# A nanobody against a DUF302 protein

## The starting interface

The starting design is a 117-residue nanobody whose three binding loops, CDR1 to CDR3, lie against a largely helical surface of a DUF302 domain-containing protein from Capnocytophaga canimorsus. All structures and binding outcomes here are computed predictions, untested by experiment.

Target sequence: MRTFLLLFMSLLLPTTLFSQDTCTTSHSVVSSYDFDETLKRLKLTFEEKNLTLFAEIDHTAHAEKVSLPLTSATVLLVGNPKAGTPLMQQNVEIAIELPLKILVFKKEGTAQVYVHFKKLVPLAKQYFSSNDAQLHASLKQIENTMIRFIEQTVMEK

Starting nanobody: QLQLVESGGGLVQAGGSMRLSCAASGFTNIFVMGWHRQAPGKQRELVAKINFFETEYDDSVKGRFTISRDNTKNTVYLQMNSLKVEDTAVYYCAAEIELGGKNYEYWGQGTQVTVSS

A model of the two together, with the target as the first chain:
Amino acid sequence: MRTFLLLFMSLLLPTTLFSQDTCTTSHSVVSSYDFDETLKRLKLTFEEKNLTLFAEIDHTAHAEKVSLPLTSATVLLVGNPKAGTPLMQQNVEIAIELPLKILVFKKEGTAQVYVHFKKLVPLAKQYFSSNDAQLHASLKQIENTMIRFIEQTVMEK
Amino acid sequence: QLQLVESGGGLVQAGGSMRLSCAASGFTNIFVMGWHRQAPGKQRELVAKINFFETEYDDSVKGRFTISRDNTKNTVYLQMNSLKVEDTAVYYCAAEIELGGKNYEYWGQGTQVTVSS
Repeated sequence: MRTFLLLFMSLLLPTTLFSQDTCTTSHSVVSSYDFDETLKRLKLTFEEKNLTLFAEIDHTAHAEKVSLPLTSATVLLVGNPKAGTPLMQQNVEIAIELPLKILVFKKEGTAQVYVHFKKLVPLAKQYFSSNDAQLHASLKQIENTMIRFIEQTVMEK
Repeated sequence: QLQLVESGGGLVQAGGSMRLSCAASGFTNIFVMGWHRQAPGKQRELVAKINFFETEYDDSVKGRFTISRDNTKNTVYLQMNSLKVEDTAVYYCAAEIELGGKNYEYWGQGTQVTVSS
């Protein structure tokens, strides 16, 4: 009787911890398109939504230059000064986190493409007071909008 | 304590132009602002809304109305061109704010726009 109770309690604890800790600081979307098409579609969406592409970092090309293999992986640096400048005006140190970074990568050994990025609210949290409800409301709305843009771009209907 | 104050309404001849303004106070960095209207005997309807990245227009005003904002003043504008008698309504400024996982809509008092033939 004591052995069955201990097993029951241990199963509950690990399961709860796994379900609560995943993806709290980042978001991943599976793309319905191959790597190059995913990049092309994201760049078109960013232009349409008045998001500036500040830089594109092709990690795979950089790895090839030093003769090291790497799956297809590119980071898009995207932002909007109208959204970002007010944040930096309140705390210029957040500028190190901006513009936002959108990673597109192919899972090694497969054809599966992912779009991965850090969520804005957790990323910004350390730069601003938790008591600034107005700022956090705006940050959450921006975060949800960016997720929507990316999901609508890379996921089929 | 979010307050929205509209200005710029009044009487205008059909085919004319008018610009509405709405100043927000009590909040900074309001992500979504917009305009709705209510004609006599009709339900309030969306006219236009804007966030930092995109705009949305009702089909009845596309190409005639332009929404814009000045984020430094927390102010949203509605430029209305080629006005028709059917645009006659009370125009309400709106803000959409997400707090604690819930979406809240805040409204101004409204400004009357009357388009005469």

Residues are numbered sequentially along each chain, without an antibody numbering scheme.

CDR1 makes backbone hydrogen bonds to target Gln134 and Ser138, and its Phe31 rests on target Gln141, Ile142 and Thr145. In CDR2, Phe52 and Phe53 cover a partly hydrophobic patch that includes target Leu51, Ala83, Ile142 and Phe149, while Glu54 forms salt bridges with target Lys49 and Arg148. CDR3 meets target Ala133, Gln141 and Asn144.

Each round makes substitutions in the best design so far and is judged against it.

## Around target Ser138 and Gln141

Q: In round 1, does binding survive Asn29Phe and Glu98Leu intact?

A: Yes, and it is predicted to improve. In CDR1, Phe29 keeps the backbone hydrogen bond to target Ser138 and adds packing against that residue and target Pro86, Leu87, Leu135 and Ile142. The ring plausibly covers a nonpolar patch that asparagine leaves unused. In CDR3, Leu98 gives up a hydrogen bond to target Asn144 but lies against target Lys140 as well as Gln141. Their contributions cannot be separated, and both are carried forward.

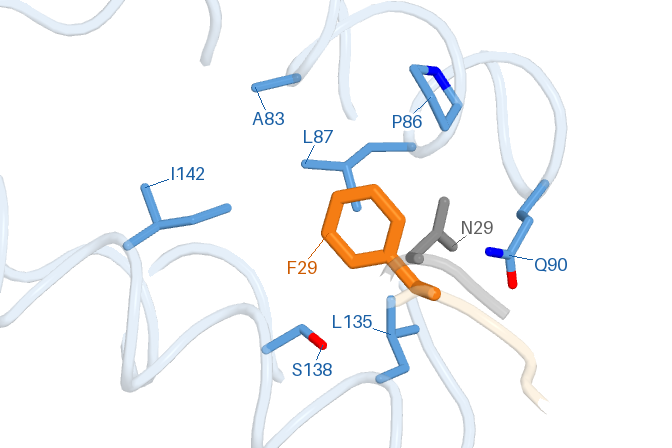
Asn29Phe, with the old side chain gray, the new one orange and target residues blue, including Pro86, Leu87, Leu135 and Ile142. Each close-up shows one of several predicted models, with close polar atoms joined by dashes; the discussion ignores those that don't recur across predictions.

Q: In round 2, how would you characterise the effect of Phe31Asp and Glu96Tyr?

A: Unfavourable: predicted binding suffers greatly. Asp31 still meets target Gln141 and Ile142 but loses the ring's contacts with target Ser138 and Thr145. In CDR3, Tyr96 retains the backbone hydrogen bond to target Gln141, while Leu98 loses target Lys140. A likely cost is placing a short, charged group where an aromatic ring excluded water. Neither substitution is kept.

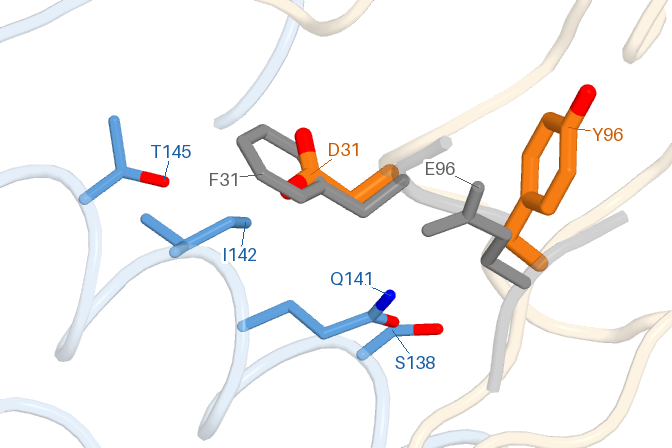
Phe31Asp and Glu96Tyr beside target Ser138, Gln141, Ile142 and Thr145.

## Across the three loops

Q: In round 3, are Glu54Arg, Leu98Met and Leu99Tyr harmful or helpful to the complex?

A: Very harmful, by prediction, and they are dropped. The variant cannot be placed reliably on the target, so only the old contacts offer clues. Glu54 pairs with target Lys49 and Arg148, which would probably repel an arginine. The CDR3 substitutions may also disturb the leucines' packing along target Ala133, Ala137, Lys140 and Gln141.

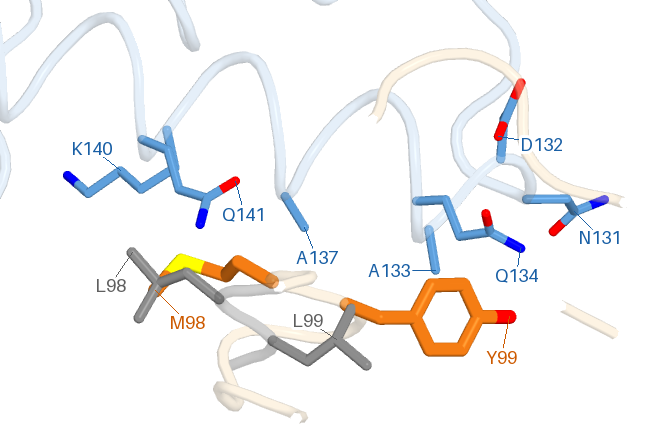
Leu98Met and Leu99Tyr, laid onto the earlier design's pose, near target Ala133, Ala137, Lys140 and Gln141.

Q: In round 4, does binding survive Phe29His, Phe31Thr and Phe53Ser intact?

A: No, it is predicted to weaken sharply, and no dependable binding arrangement emerges. The three phenylalanines gather around target Ile142, with Phe29 extending to target Leu87 and Phe53 to target Phe149. Smaller, more polar side chains would presumably cover this surface poorly. The phenylalanines stay.

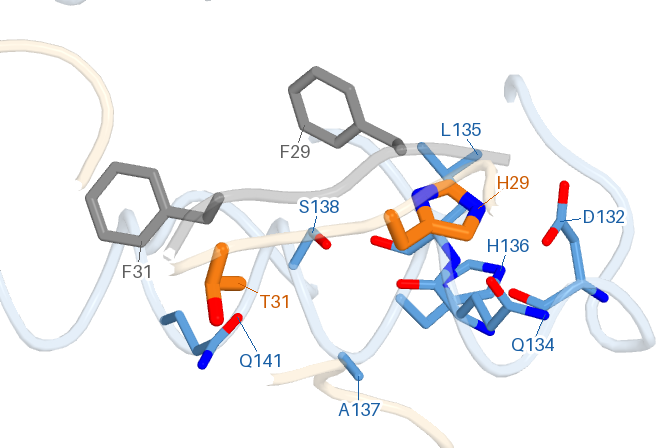
Phe29His and Phe31Thr, overlaid on the earlier design's pose, near target Leu135, Ser138 and Gln141.

Q: In round 5, what is the effect of Phe31Met, Val32Tyr and Glu54Met on binding?

A: Strongly unfavourable in the model, which leaves the nanobody's position uncertain. Methionine lacks both the flat ring that Phe31 lays on the helix and the charge that Glu54 offers target Lys49 and Arg148. Val32 in CDR1 only grazes target Gln141, though a bulky tyrosine could crowd the loop. All three are discarded.

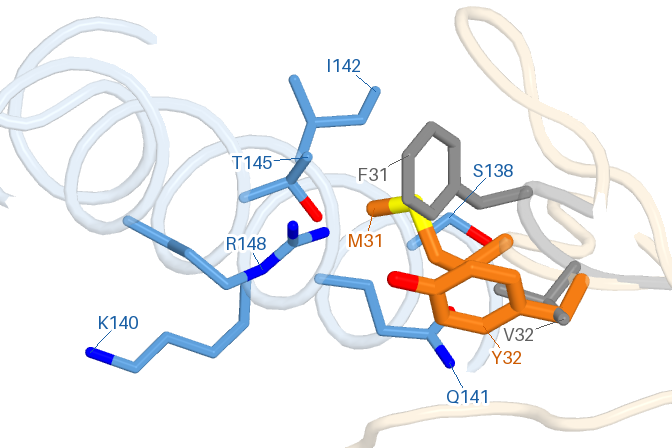
Phe31Met and Val32Tyr, placed on the earlier design's pose, beside target Gln141, Ile142 and Thr145.

Q: In round 6, do Phe29Leu, Val32Pro and Leu99Pro harm or help the complex?

A: They are predicted to harm it badly, and none is retained. With no trustworthy structure, the causes are conjecture. Leucine may cover less of the patch around target Pro86 and Leu135 than Phe29 does. Proline restricts the backbone and could reshape CDR1 or pull CDR3 away from target Ala133 and Ala137.

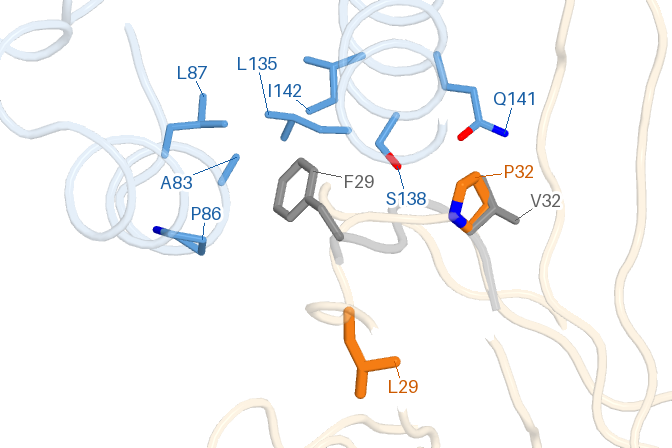
Phe29Leu and Val32Pro, superimposed on the earlier design's pose, with target Pro86, Leu87, Leu135 and Gln141.

Q: In round 7, does binding come through Thr28Ser and Phe53Trp intact?

A: No, computed binding is far weaker, and the variant's placement is unresolved. Thr28 in CDR1 hydrogen-bonds to target Asp132, which serine could in principle also do. Phe53 sits among target Leu51, Asn80, Ile142, Thr145 and Phe149, where tryptophan may be too large, although this pair does not isolate that effect. Both are set aside.

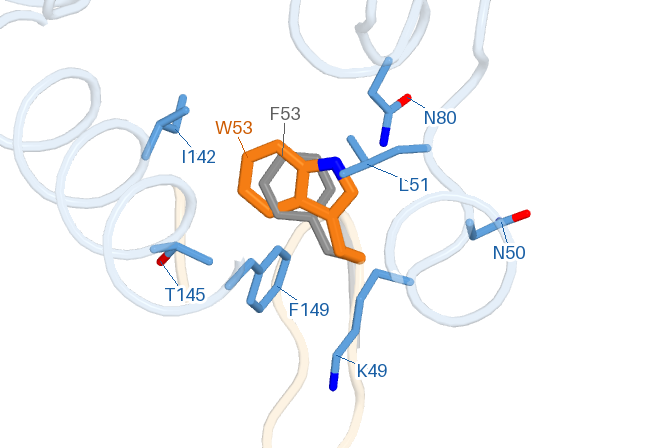
Phe53Trp among target Leu51, Asn80, Ile142, Thr145 and Phe149.

## The CDR1 edge and the CDR2 patch

Q: In round 8, how would you characterise the effect of Thr28Lys, Ile30Leu and Glu105Leu?

A: Favourable: predicted binding improves, and all three are carried forward. Lys28 gives up threonine's hydrogen bonds to target Asp132 and Gln134, only brushing those residues and target Gln90. Position 30 in CDR1 still skims target Ser138, and position 105 in CDR3 makes no lasting contact before or after. Lysine's charge might suit nearby target Asp132, but the contacts do not explain the gain.

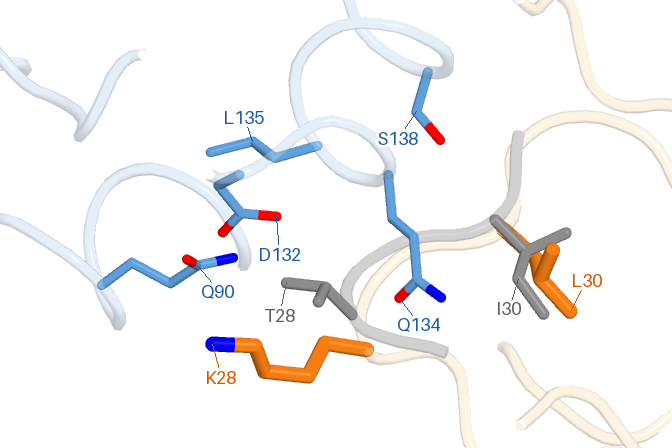
Thr28Lys and Ile30Leu near target Gln90, Asp132, Gln134 and Ser138.

Q: In round 9, are Asn51Leu, Phe52Ile and Leu98Tyr harmful or helpful?

A: Very harmful in the prediction, which yields no credible bound structure. In CDR2, Phe52 rests on target Ala83 and makes a backbone hydrogen bond to target Asn80, while Asn51 hardly reaches target Thr145. Branched aliphatic residues might distort this loop, and tyrosine might fit target Lys140 and Gln141 less well than Leu98. None is kept.

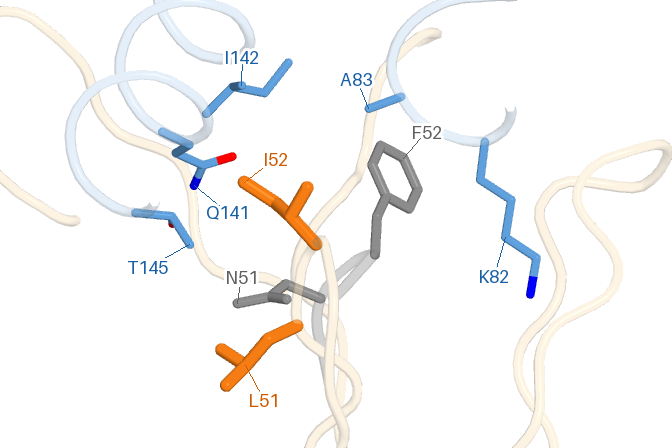
Phe52Ile and Asn51Leu with target Lys82, Ala83, Ile142 and Thr145.

Q: In round 10, does binding survive Phe27Asn and Glu54Tyr intact?

A: No, it is expected to weaken greatly. Asn27 in CDR1 keeps the contact with target Gln134. Tyr54 still lies against target Phe149, but the salt bridges to target Lys49 and Arg148 disappear. Nearby, Phe52 gains target Ile142 and Phe53 exchanges target Asn80 for Met146. Lost charge pairing is the likeliest cost, and both substitutions are dropped.

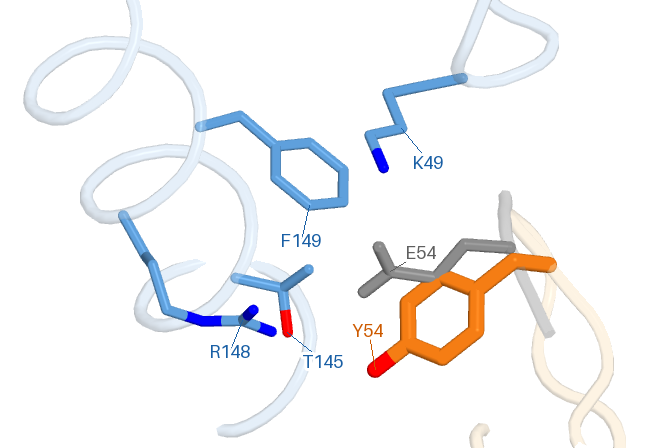
Glu54Tyr beside target Lys49, Thr145, Arg148 and Phe149.

Q: In round 11, what effect do Phe29Val, Phe52Asp and Leu98Trp have?

A: A very unfavourable one: modelled binding falls steeply. Val29 holds on to target Leu135 and Ser138 but no longer reaches target Pro86, Leu87 or Ile142. Asp52 preserves the old contacts and adds target Lys82, while Trp98 meets the same residues as leucine. This points to the shrunken side chain at 29, without clearing the other two. The best design so far stands.

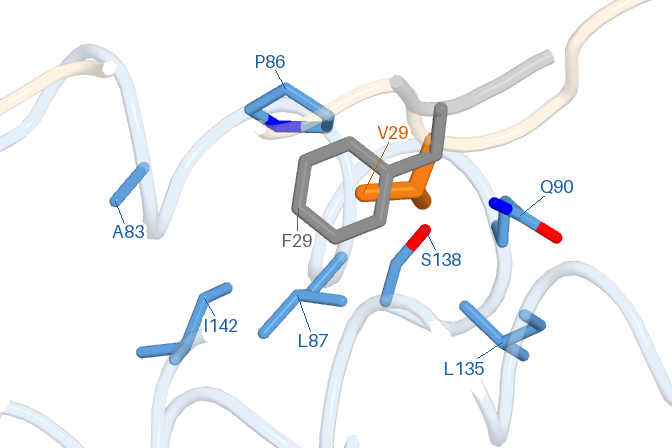
Phe29Val with target Pro86, Leu87, Leu135, Ser138 and Ile142.

Q: In round 12, do Lys28Thr, Leu30Ile and Lys102Gly harm or help the complex?

A: They are predicted to harm it and are not adopted. Thr28 recovers its hydrogen bond to target Asp132, Ile30 remains marginal, and position 102 in CDR3 has no stable contact either way. Elsewhere, Phe31 regains target Ser138 and Phe53 loses target Lys49. These mixed shifts give no clear cause, but they show that restoring a hydrogen bond need not improve a design.

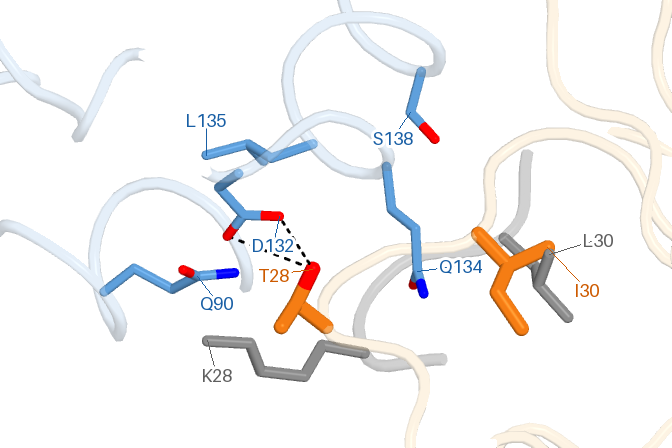
Lys28Thr and Leu30Ile near target Gln90, Asp132, Gln134 and Ser138.

Q: In round 13, does binding stay intact with Gly26Leu and Phe53Leu?

A: No, predicted binding is much weaker, with no settled position on the target. Phe53 spans a broad site that includes target Lys49, Leu51, Ala83, Ile142 and Phe149, which leucine may underfill. Gly26 scarcely meets target Gln134, but its flexibility may matter to the shape of CDR1. Neither substitution goes forward.

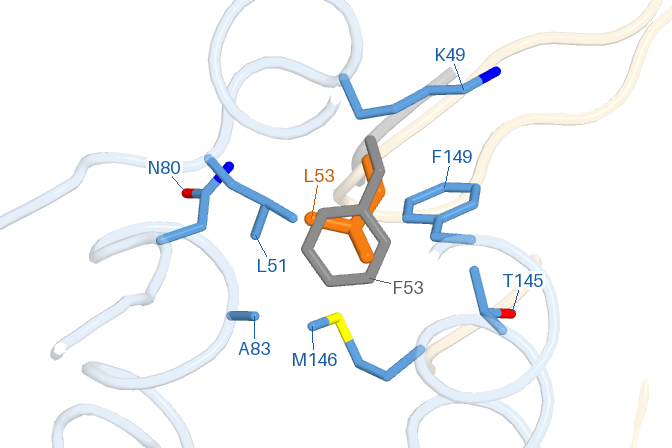
Phe53Leu among target Lys49, Leu51, Asn80, Ala83 and Phe149.

## CDR3 and the rim of the interface

Q: In round 14, how would you characterise the effect of Thr55Glu, Leu99Lys and Tyr104Val?

A: Favourable: computed binding improves, and all three are kept. Glu55 in CDR2 and Lys99 and Val104 in CDR3 make no persistent target contact, so Leu99's faint contact with target Ala133 and Ala137 is gone. However, the unchanged Asn103 gains a hydrogen bond to target Gln141. The benefit may therefore be indirect, perhaps through a shift in CDR3.

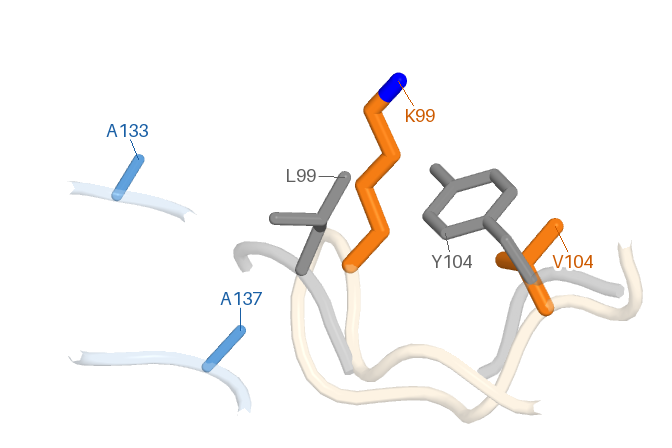
Leu99Lys and Tyr104Val with target Ala133 and Ala137.

Q: In round 15, are Val32Ser, Asn51Gly and Ile97Tyr harmful or helpful?

A: Severely harmful in the model, which finds no convincing placement. The original residues, one from each loop, contact the target only lightly: Val32 at target Gln141, Asn51 at target Thr145, and Ile97 at target Ala137 and Gln141. So little contact cannot explain the loss, and these residues may instead support the loops. The substitutions are discarded.

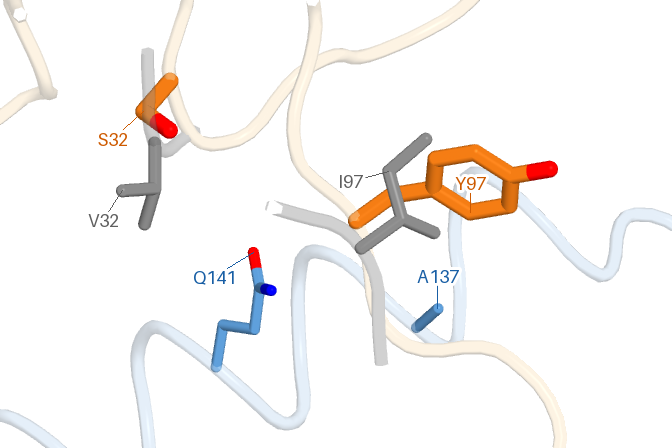
Ile97Tyr and Val32Ser near target Ala137 and Gln141.

Q: In round 16, does binding survive Lys28Thr and Asn51Asp intact?

A: No, it is predicted to weaken, and neither is kept. Thr28 brushes target Gln90 and Gln134 but lacks lysine's light contact with target Asp132, while Asp51 loses the faint contact with target Thr145. These small changes leave the cause open. Together with round 12, the result hints at a preference for Lys28, though other substitutions accompany its removal both times.

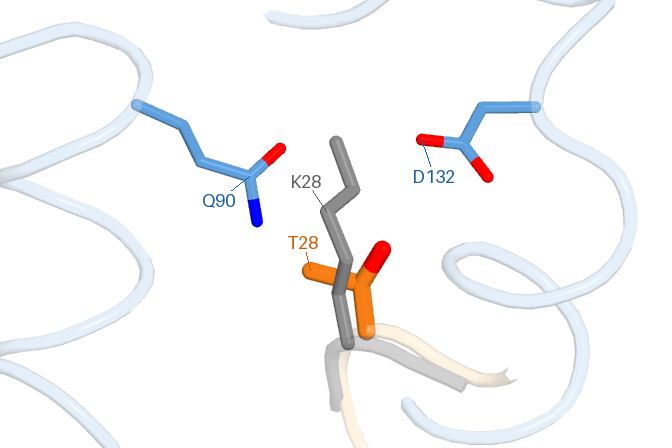
Lys28Thr beside target Gln90 and Asp132.

## The whole interface

The best design overall comes from round 14 and carries Thr28Lys, Asn29Phe, Ile30Leu, Thr55Glu, Glu98Leu, Leu99Lys, Tyr104Val and Glu105Leu. Its predicted binding is far better than the starting design's, with moderate confidence in the modelled interface.

Final nanobody: QLQLVESGGGLVQAGGSMRLSCAASGFKFLFVMGWHRQAPGKQRELVAKINFFEEEYDDSVKGRFTISRDNTKNTVYLQMNSLKVEDTAVYYCAAEILKGGKNVLYWGQGTQVTVSS

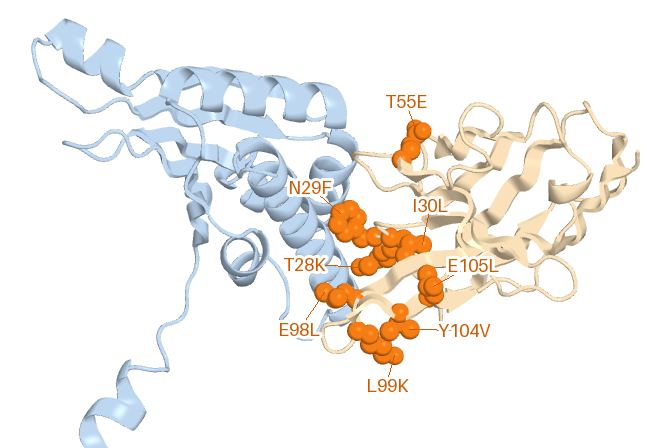
The whole final complex, with the target pale blue, the nanobody pale orange and side chains that differ from the start as orange spheres.

## What this target wants

The predictions favour an aromatic core with a negative charge beside it. Phe29 covers the patch around target Pro86, Leu87 and Leu135, and Phe31 lies on target Gln141, Ile142 and Thr145. Phe52 meets target Asn80 and Ala83, while Phe53 fills the site bounded by target Leu51, Ile142 and Phe149. Glu54 supplies the charge for target Lys49 and Arg148. CDR3 adds packing from Leu98 and hydrogen bonds from Glu96 and Asn103, centred on target Gln141.

Because every round combines substitutions, preferences at single positions are inferences. With that caution, the predictions favour keeping phenylalanine at 29, 31, 52 and 53, glutamate at 54 and, more tentatively, leucine at 98 and lysine at 28. They argue against smaller or polar residues in the aromatic core, tryptophan at 53, a neutral or positive residue at 54, and disturbing Val32 or Asn51. They leave the most room for variation at peripheral binder positions such as 55, 104 and 105.